# Fitting a nanobody to Holliday junction resolvase

How does a binder grip a surface that mixes charge with grease? This site on Holliday junction resolvase sets arginine, lysine and glutamate, which need polar partners if they lose their water, beside methionine, proline and phenylalanine, which suit nonpolar cover.

The target sequence: MAMRGYYGEKRRINEMRKAGWIGFRLTGTVGDLSYGADVVFLRRNPFNGEIEVRIEQIKFTSKDVYYFDKRARSEWKRLRKLSEKLKIPCYFVVYFKNKGKVVLKVNGEPPKSVRL

The starting nanobody: DVQLVESGGGSVQAGGSLRLSCAASGKTISNYAMGWFRQAPGKEREGVAAGISLDGSTYYADSVKGRFTVSLDNAENTVYLQMNSLKPEDTALYYCAALDLEKSPYPTPEGWNYWGQGTQVTVSS

Computed backbone of the complex, before any changes:
């Protein structure tokens, strides 16, 4: 739970607020430790008024490419299981320092790496 | 302040296709949820499809899933509804609508405040 993770989570919550999402950080909770989940987002679905939920793992890198190491692959697989169990979409969001981000829906196997 | 004008309606035989367009002016659609709604005579207005370009979300009524596709073109400030495999039950006046994400931090179905005039779609058997 490095300082880098906190800044990425805060940045993501602020961005998603512009689309009406309310984000709750899970860092240091059972959600983070057991399921690899950093933030849960809630919103009313503007189409039907039902509660809409999405869950994100947020990564930050200063490099031009993000490699899925053993830890990241484990987090992906745990999130995938959670998504399948609860029928809630889960994502990996990777911020590239001073550039942009890649948003990956969690299904199947993780990629070996991602870049902008 | 956003103004919406629908086009592309018309008459078609069952199984046919139509593409509806909704040109927006006054504001960019990038800060809005954009939706298609329809109302048949004697029936309540119902949601058909919607999209939010800001986060990539799309939504569809169960009755149109797999047949209709909503898309948003920020560069042309236009929203489209591609309607395939049309059925007589799709006959209705179709409305484009917008929900201002900046003014509605909790978007709800009641927040669709901007509406076009509608374009008629008639599907004959």
């Amino acid at each position: 739970m490095a300082m880098r993770g906190y800044y990425g989570e805060k940045r993501r919550i602020n961005e998603m607020r512009k689309a009406g999402w309310i984000g709750f950080r899970l860092t240091g909770t059972v959600g983070d430790l057991s399921y690899g989940a950093d933030v849960v987002f809630l919103r009313r679905n503007p189409f039907n008024g039902e509660i809409e939920v999405r869950i994100e793992q947020i990564k930050f890198t200063s490099k031009d490419v993000y490699y899925f190491d053993k830890r990241a692959r484990s987090e992906w697989k745990r999130l995938r299981k959670l998504s399948e169990k609860l029928k809630i979409p889960c994502y990996f969001v990777v911020y590239f320092k001073n550039k942009g981000k890649v948003v990956l829906k969690v299904n199947g196997e993780p990629p070996k790496s991602v870049r902008l | 302040d956003v103004q919406l004008v629908e086009s592309g309606g018309g008459s078609v035989q069952a199984g046919g296709s139509l593409r509806l367009s909704c040109a927006a002016s006054g504001k960019t659609i990038s800060n809005y949820a954009m939706g298609w709604f329809r109302q048949a005579p004697g029936k309540e207005r119902e949601g058909v499809a919607a999209g939010i370009s800001l986060d990539g979300s799309t939504y569809y009524a169960d009755s149109v899933k797999g047949r209709f596709t909503v898309s948003l073109d920020n560069a042309e400030n236009t929203v489209y509804l591609q309607m395939n495999s049309l059925k007589p039950e799709d006959t209705a006046l179709y409305y484009c609508a917008a929900l201002d994400l900046e003014k509605s931090p909790y978007p709800t179905p009641e927040g669709w405040n901007y509406w076009g005039q509608g374009t008629q779609v008639t599907v004959s058997s």

Residues are numbered sequentially along each chain, without an antibody numbering scheme. Every structure and binding outcome here is a computed prediction, with no measurement behind it.

The nanobody's CDR2 loop meets the target's helix at K18 and A19 and its strands at R43 and E52, while CDR2 and CDR3 both reach the target's P46–N48 loop. Edits are always to the binder. Each design is built from and compared with the best so far, called the reference.

## 1. Y59R and P109Y

In CDR2, Y59 hydrogen-bonds to target R43 and E52 and lies against N45, P46 and F47. In CDR3, P109 rests on target N48 and G49. What happens to predicted binding if we introduce Y59R and P109Y?

It decreases sharply, and no reliable pose emerges. Arginine probably substitutes poorly for a ring and brings positive charge near target R43, though losing the proline may also matter.

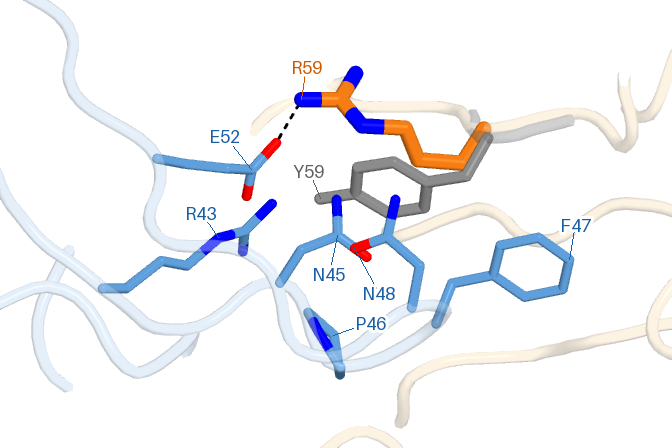
Y59R near target R43, P46, F47 and E52, with the old side chain gray, the new one orange and target residues blue. These views use one predicted model apiece and draw its polar contacts as dashes; the text follows the consensus of the predictions, so the two can differ.

## 2. I52R, L101F and T108F

I52 grazes target R43 and P46, L101 grazes K18 and A19, and T108 leans on R44. True or false: I52R, L101F and T108F together change predicted binding very little?

False; it deteriorates greatly, and the binder's placement becomes uncertain. Another arginine near target R43 is a plausible cause, as is crowding from the added rings.

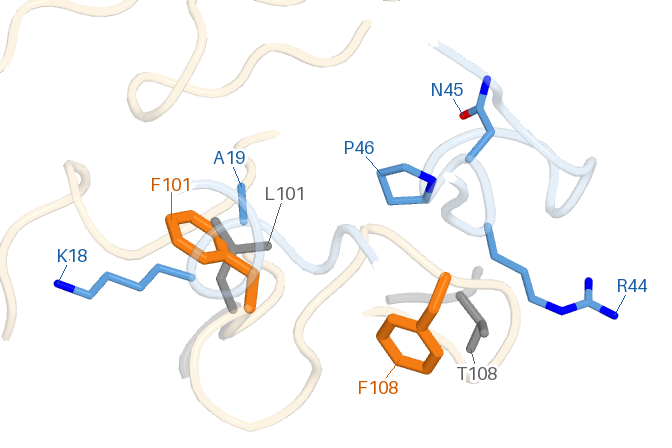
L101F and T108F laid onto the earlier pose, near target K18, A19, R44 and P46.

## 3. I52M, D55M and L101F

D55 hydrogen-bonds to target W21 and forms a salt bridge with R43, whereas I52 and L101 make only glancing contact. Should I52M, D55M and L101F be considered a downgrade?

Yes, a predicted downgrade. All three new side chains reach target A19, with M55 also meeting M16 and F101 meeting G20. But D55's bonds vanish, as do binder S57's hydrogen bond to R43 and Y59's contact with P46. Nonpolar contact apparently cannot repay the lost polar network.

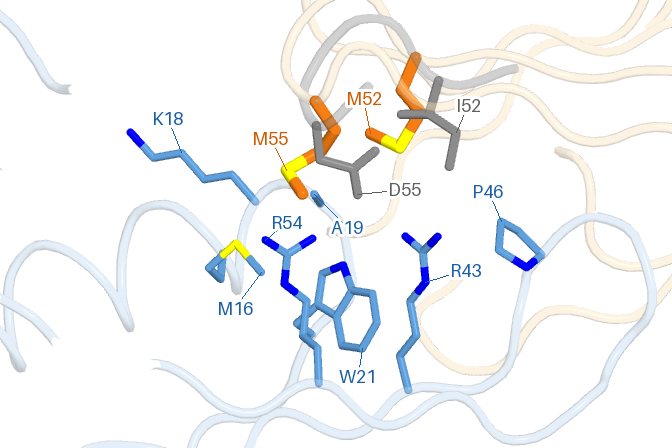
D55M and I52M near target M16, A19, W21 and R43.

## 4. L54F and P109S

L54 in CDR2 sits against K18 and A19 of the target helix, and P109 against target N48 and G49. Does predicted binding drop with L54F and P109S?

No, it climbs, and this design becomes the reference. F54 covers target M16 and A19, while S109 only brushes P46 and F47. Binder A33, I52 and L101 also settle against P46. The ring may suit the helix's nonpolar face, though the serine could help the binder reseat.

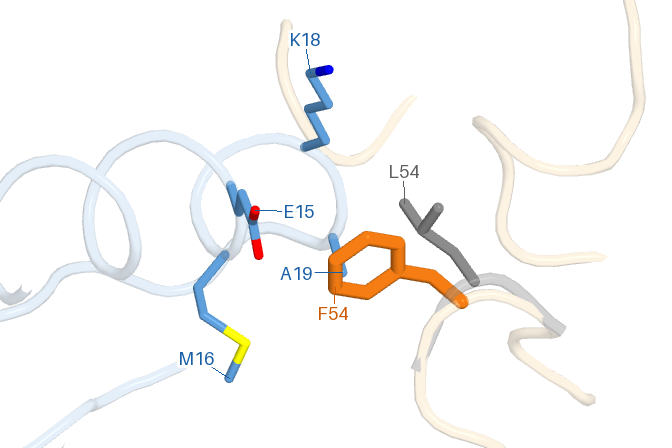
L54F near target E15, M16, K18 and A19.

## 5. N31T, L101F and W112Y

N31 in CDR1 skims target K18, and L101 now contacts A19 and P46. W112 in CDR3 rests on target P46 and hydrogen-bonds to its backbone. Is there any binding penalty from N31T, L101F and W112Y?

None; the prediction is a bonus, and all three edits carry forward. T31 lies against target K18, although binder E102 loses its contact there. F101 spans target A19, G20, R43 and P46, and Y112 keeps the backbone bond. The ring bridging helix and loop is a likely contributor, but no edit is isolated.

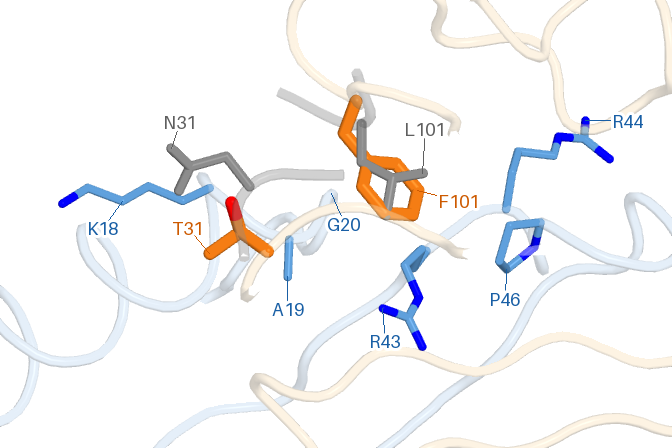
L101F and N31T near target K18, A19, G20, R43 and P46.

## 6. F54L and T108G

In this reference F54 covers target E15, M16 and A19, and T108 has no lasting contact. Do F54L and T108G make a weaker binder?

Yes, a weaker one is predicted, so the reference stands. L54 shifts back to target K18 and A19, and G108 brushes P46 and F47. Binder T31 loses K18, and F101 loses R43. Leucine seems to cover the helix less well, though glycine may share the blame.

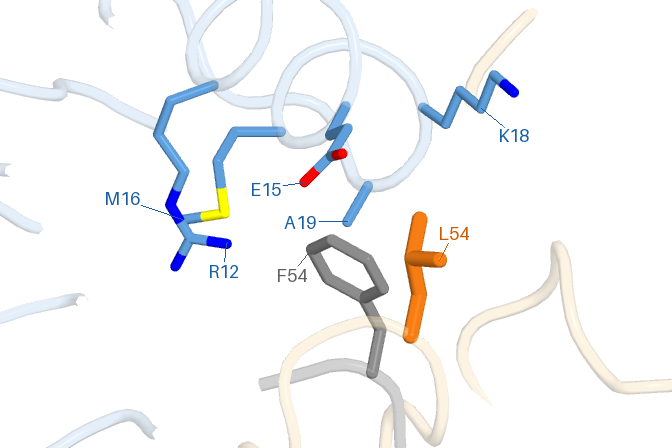
F54L near target E15, M16, K18 and A19.

## 7. T31V, S57R and P107I

T31 contacts target K18, S57 in CDR2 hydrogen-bonds to R43, and P107 in CDR3 nestles against R44, P46 and G49. What do T31V, S57R and P107I do to predicted binding?

It decreases steeply, with no dependable model of the complex. R57 may repel target R43, and removing proline may loosen CDR3.

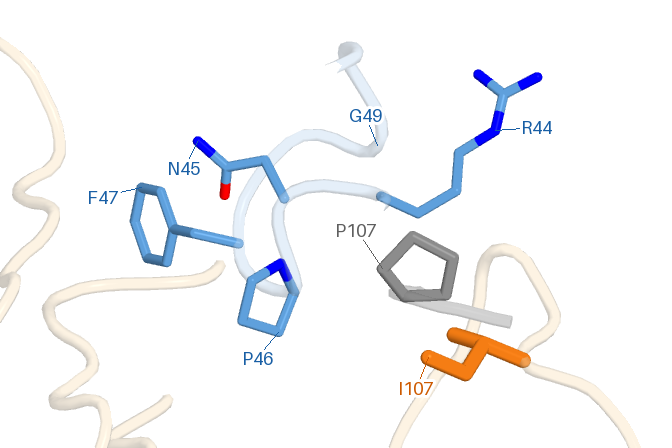
P107I laid onto the earlier pose, near target R44, P46 and G49.

## 8. F54K, F101Y and P107L

F54 covers the target helix, F101 reaches from target A19 to P46, and P107 adjoins R44. True or false: F54K, F101Y and P107L leave predicted binding nearly unchanged?

False; it deteriorates badly, and the pose is unresolved. A lysine over nonpolar target M16 and A19 could be costly, as could the missing proline.

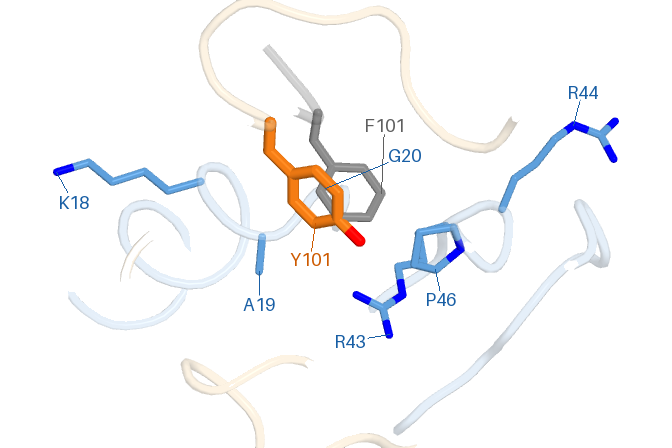
F101Y near target A19, G20, R43 and P46.

## 9. F54A, S57T and K103S

F54 lies over target M16 and A19, and S57 bonds to R43, while K103 in CDR3 has no stable partner. Are F54A, S57T and K103S a downgrade?

Yes, a large predicted downgrade, without a trustworthy pose. Alanine would leave much of the helix patch bare, and threonine's extra methyl might disturb the bond to target R43.

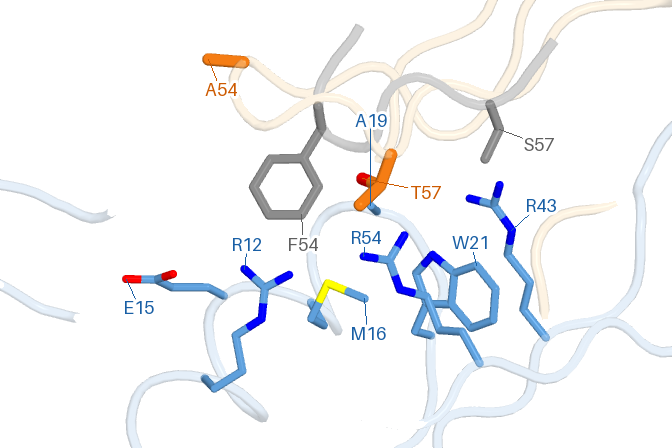
F54A and S57T near target M16, A19, W21 and R43.

## 10. D55Y, S57W and E102Q

D55 and S57 both engage target R43, D55 also bonds to W21, and E102 in CDR3 grazes K18. Does predicted binding drop with D55Y, S57W and E102Q?

Yes, it drops a long way, and the binder has no clear placement. Bulky rings probably fit poorly where small polar groups meet target R43, and the design also sheds negative charge.

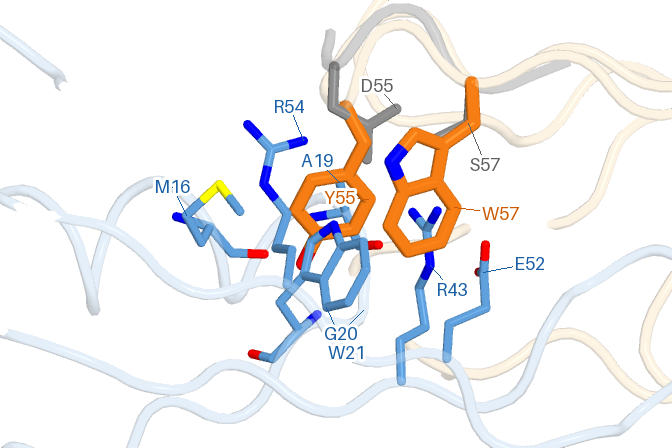
S57W and D55Y laid onto the earlier pose, near target A19, W21 and R43.

## 11. D55Q, S57T and P107F

D55 pairs with target W21 and R43, S57 with R43, and P107 sits by R44, P46 and G49. Is there any penalty from D55Q, S57T and P107F?

Yes, a heavy one is predicted, with the pose in doubt. Glutamine can hydrogen-bond but cannot form a salt bridge, which may matter, although either other edit could be responsible.

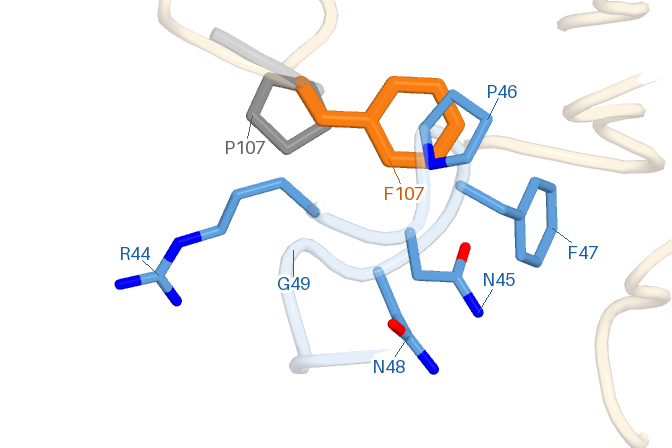
P107F laid onto the earlier pose, near target R44, P46 and G49.

## 12. T31D, F101W and Y112W

T31 touches target K18, F101 spans A19, G20, R43 and P46, and Y112 bonds to the P46 backbone. Do T31D, F101W and Y112W weaken the binder?

Yes, it is predicted to be weaker. D31 makes no steady contact, despite the target lysine nearby. W101 keeps the same partners, and W112 keeps the bond while resting on P46. Losing the K18 contact may be the cost, since opposite charges need suitable geometry to pair.

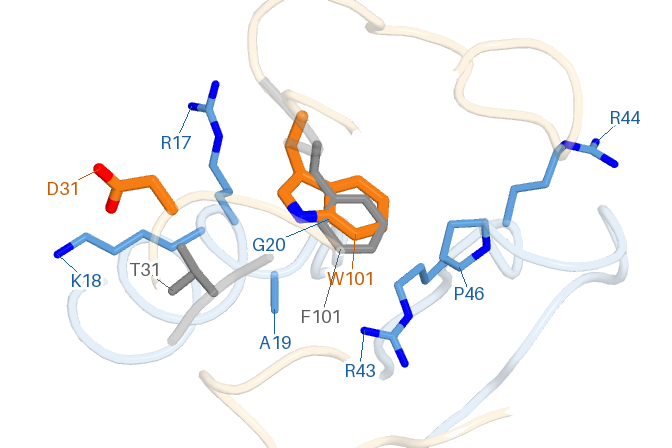
F101W and T31D near target K18, A19, R43 and P46.

## 13. A33V, F54Y and Y59F

A33 in CDR1 touches target P46, F54 covers E15, M16 and A19, and Y59 bonds to R43 and E52. What happens to predicted binding with A33V, F54Y and Y59F?

It decreases greatly. V33 still touches target P46. Y54 bonds to the E15 backbone and contacts K18 but leaves M16 and A19. F59 stays on N45, P46 and F47 without the hydrogen bonds. Binder D55 gains A19, while T31 loses K18 and F101 loses R43. A hydroxyl seems useful at 59 and perhaps disruptive at 54.

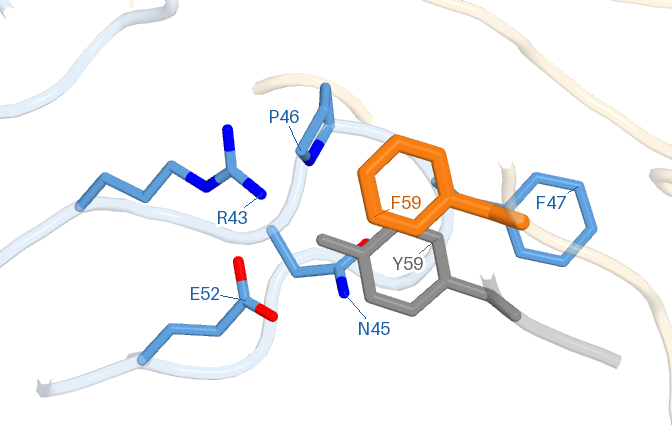
Y59F near target R43, P46, F47 and E52.

## 14. F54M, S57N and P107I

F54 rests on the target helix, S57 bonds to target R43, and P107 borders P46. True or false: F54M, S57N and P107I hardly alter predicted binding?

False; it deteriorates severely, and no convincing pose remains. The edits preserve broad polarity, so shape may be what matters here.

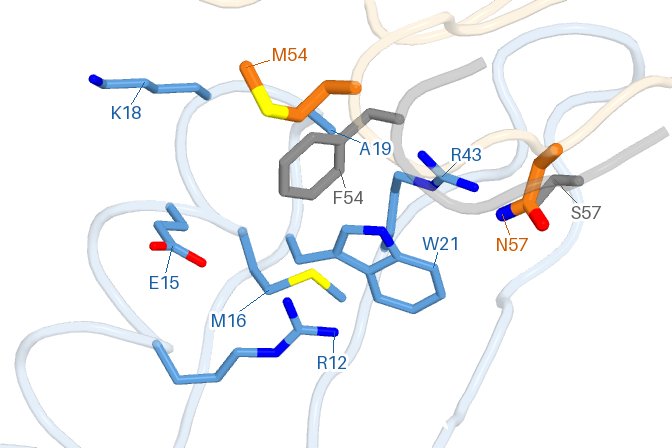
F54M and S57N near target M16, A19, W21 and R43.

## 15. F54I, F101I and Y112F

F54 and F101 both contact target A19, and Y112 bonds to the P46 backbone. Do F54I, F101I and Y112F amount to a downgrade?

Yes, a major one in the prediction, with no settled placement. Branched isoleucines probably cannot reproduce flat rings, and F112 has no hydroxyl to offer the target backbone.

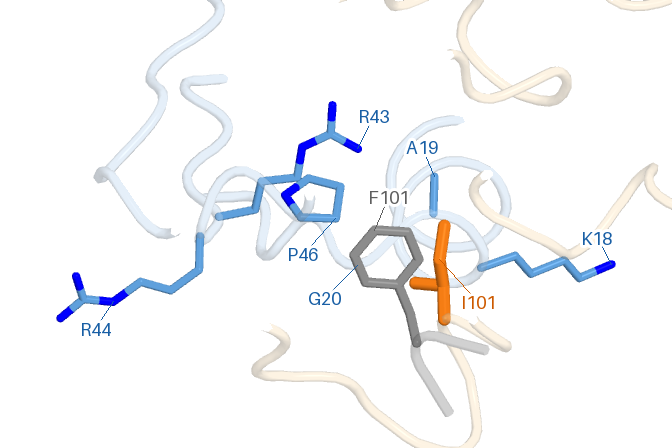
F101I near target A19, G20, R43 and P46.

## 16. F54Y, D55N and P107T

F54 covers target M16 and A19, D55 engages W21 and R43, and P107 touches R44. Does predicted binding drop with F54Y, D55N and P107T?

Yes, it drops sharply, leaving the pose uncertain. Asparagine keeps aspartate's shape without its charge, but the other edits have also appeared in poorly faring designs, so the cause stays open.

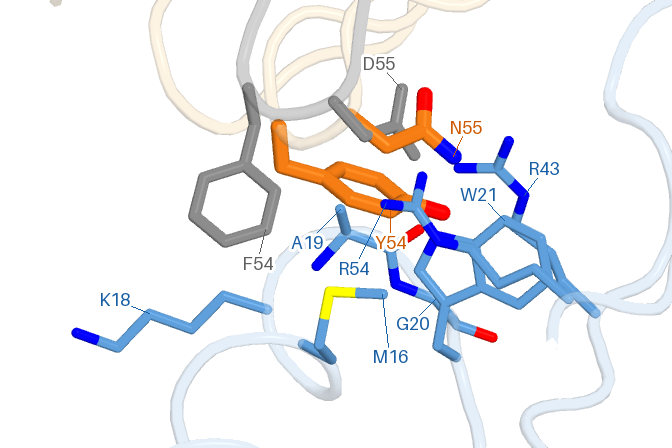
F54Y and D55N laid onto the earlier pose, near target M16, A19, W21 and R43.

## 17. G56E, T108G and S109P

G56 in CDR2, and T108 and S109 in CDR3, all lack lasting contact with the target. Is there any penalty from G56E, T108G and S109P?

None; a bonus is predicted, and this design becomes the reference. E56 finds no steady partner, G108 skims target R44, N45 and P46, and the restored P109 lies against F47 and N48. Binder E102 regains K18, the P107 backbone hydrogen-bonds to R44, and E110 forms a salt bridge with R44.

Glycine beside proline may reshape CDR3 to suit the target, and E56 might help through long-range attraction. In hindsight, position 54 looks the likelier driver in designs 4 and 6.

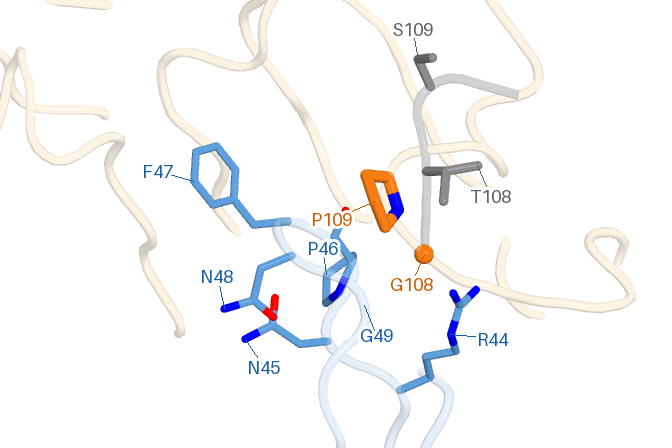
S109P and T108G, with the old binder laid onto the new pose, near target R44, P46, F47 and N48.

## 18. F101Y and E110D

F101 spans target A19, G20, R43 and P46, and E110 pairs with R44. Do F101Y and E110D make a weaker binder?

Not weaker, just about equivalent in the prediction, so the reference stays. Y101 keeps target A19, G20 and R43, trading P46 for a hydrogen bond to the R44 backbone. The shorter D110 loses the salt bridge. Gain and loss may cancel, or both may be minor.

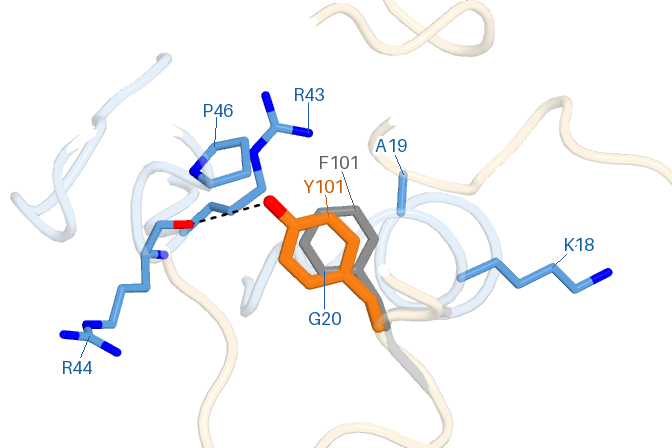
F101Y near target A19, G20, R43, R44 and P46.

## What this target wants

Design 17 is the best overall, predicted to bind far better than the start and with a confidently modelled interface. It carries N31T, L54F, G56E, L101F, T108G and W112Y.

Its sequence: DVQLVESGGGSVQAGGSLRLSCAASGKTISTYAMGWFRQAPGKEREGVAAGISFDESTYYADSVKGRFTVSLDNAENTVYLQMNSLKPEDTALYYCAALDFEKSPYPGPEGYNYWGQGTQVTVSS

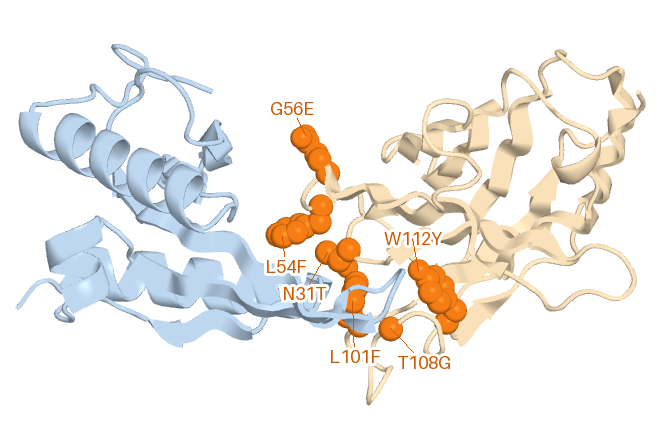
The final complex, with the target pale blue, the binder pale orange and side chains that differ from the start as orange spheres.

The predictions favor a polar core around target R43: binder D55 for the salt bridge and the bond to W21, a small S57, and Y59, whose hydroxyl reaches R43 and E52 while its ring covers P46 and F47. On the target helix, they favor binder F54 over M16 and A19 and T31 beside K18. Position 101 suits an aromatic ring between helix and loop, with tyrosine apparently tolerated.

Along target R44–N48, they favor the binder's P107–G108–P109 stretch and a hydrogen-bond donor at 112 for the P46 backbone. Binder E110 reaches R44, though that salt bridge appears dispensable when Y101 is present.

The predictions argue against adding arginine or bulk near target R43, neutralizing binder D55, removing Y59's hydroxyl, or replacing F54 or P107. Because every design combines edits, these preferences are inferences from the overall pattern.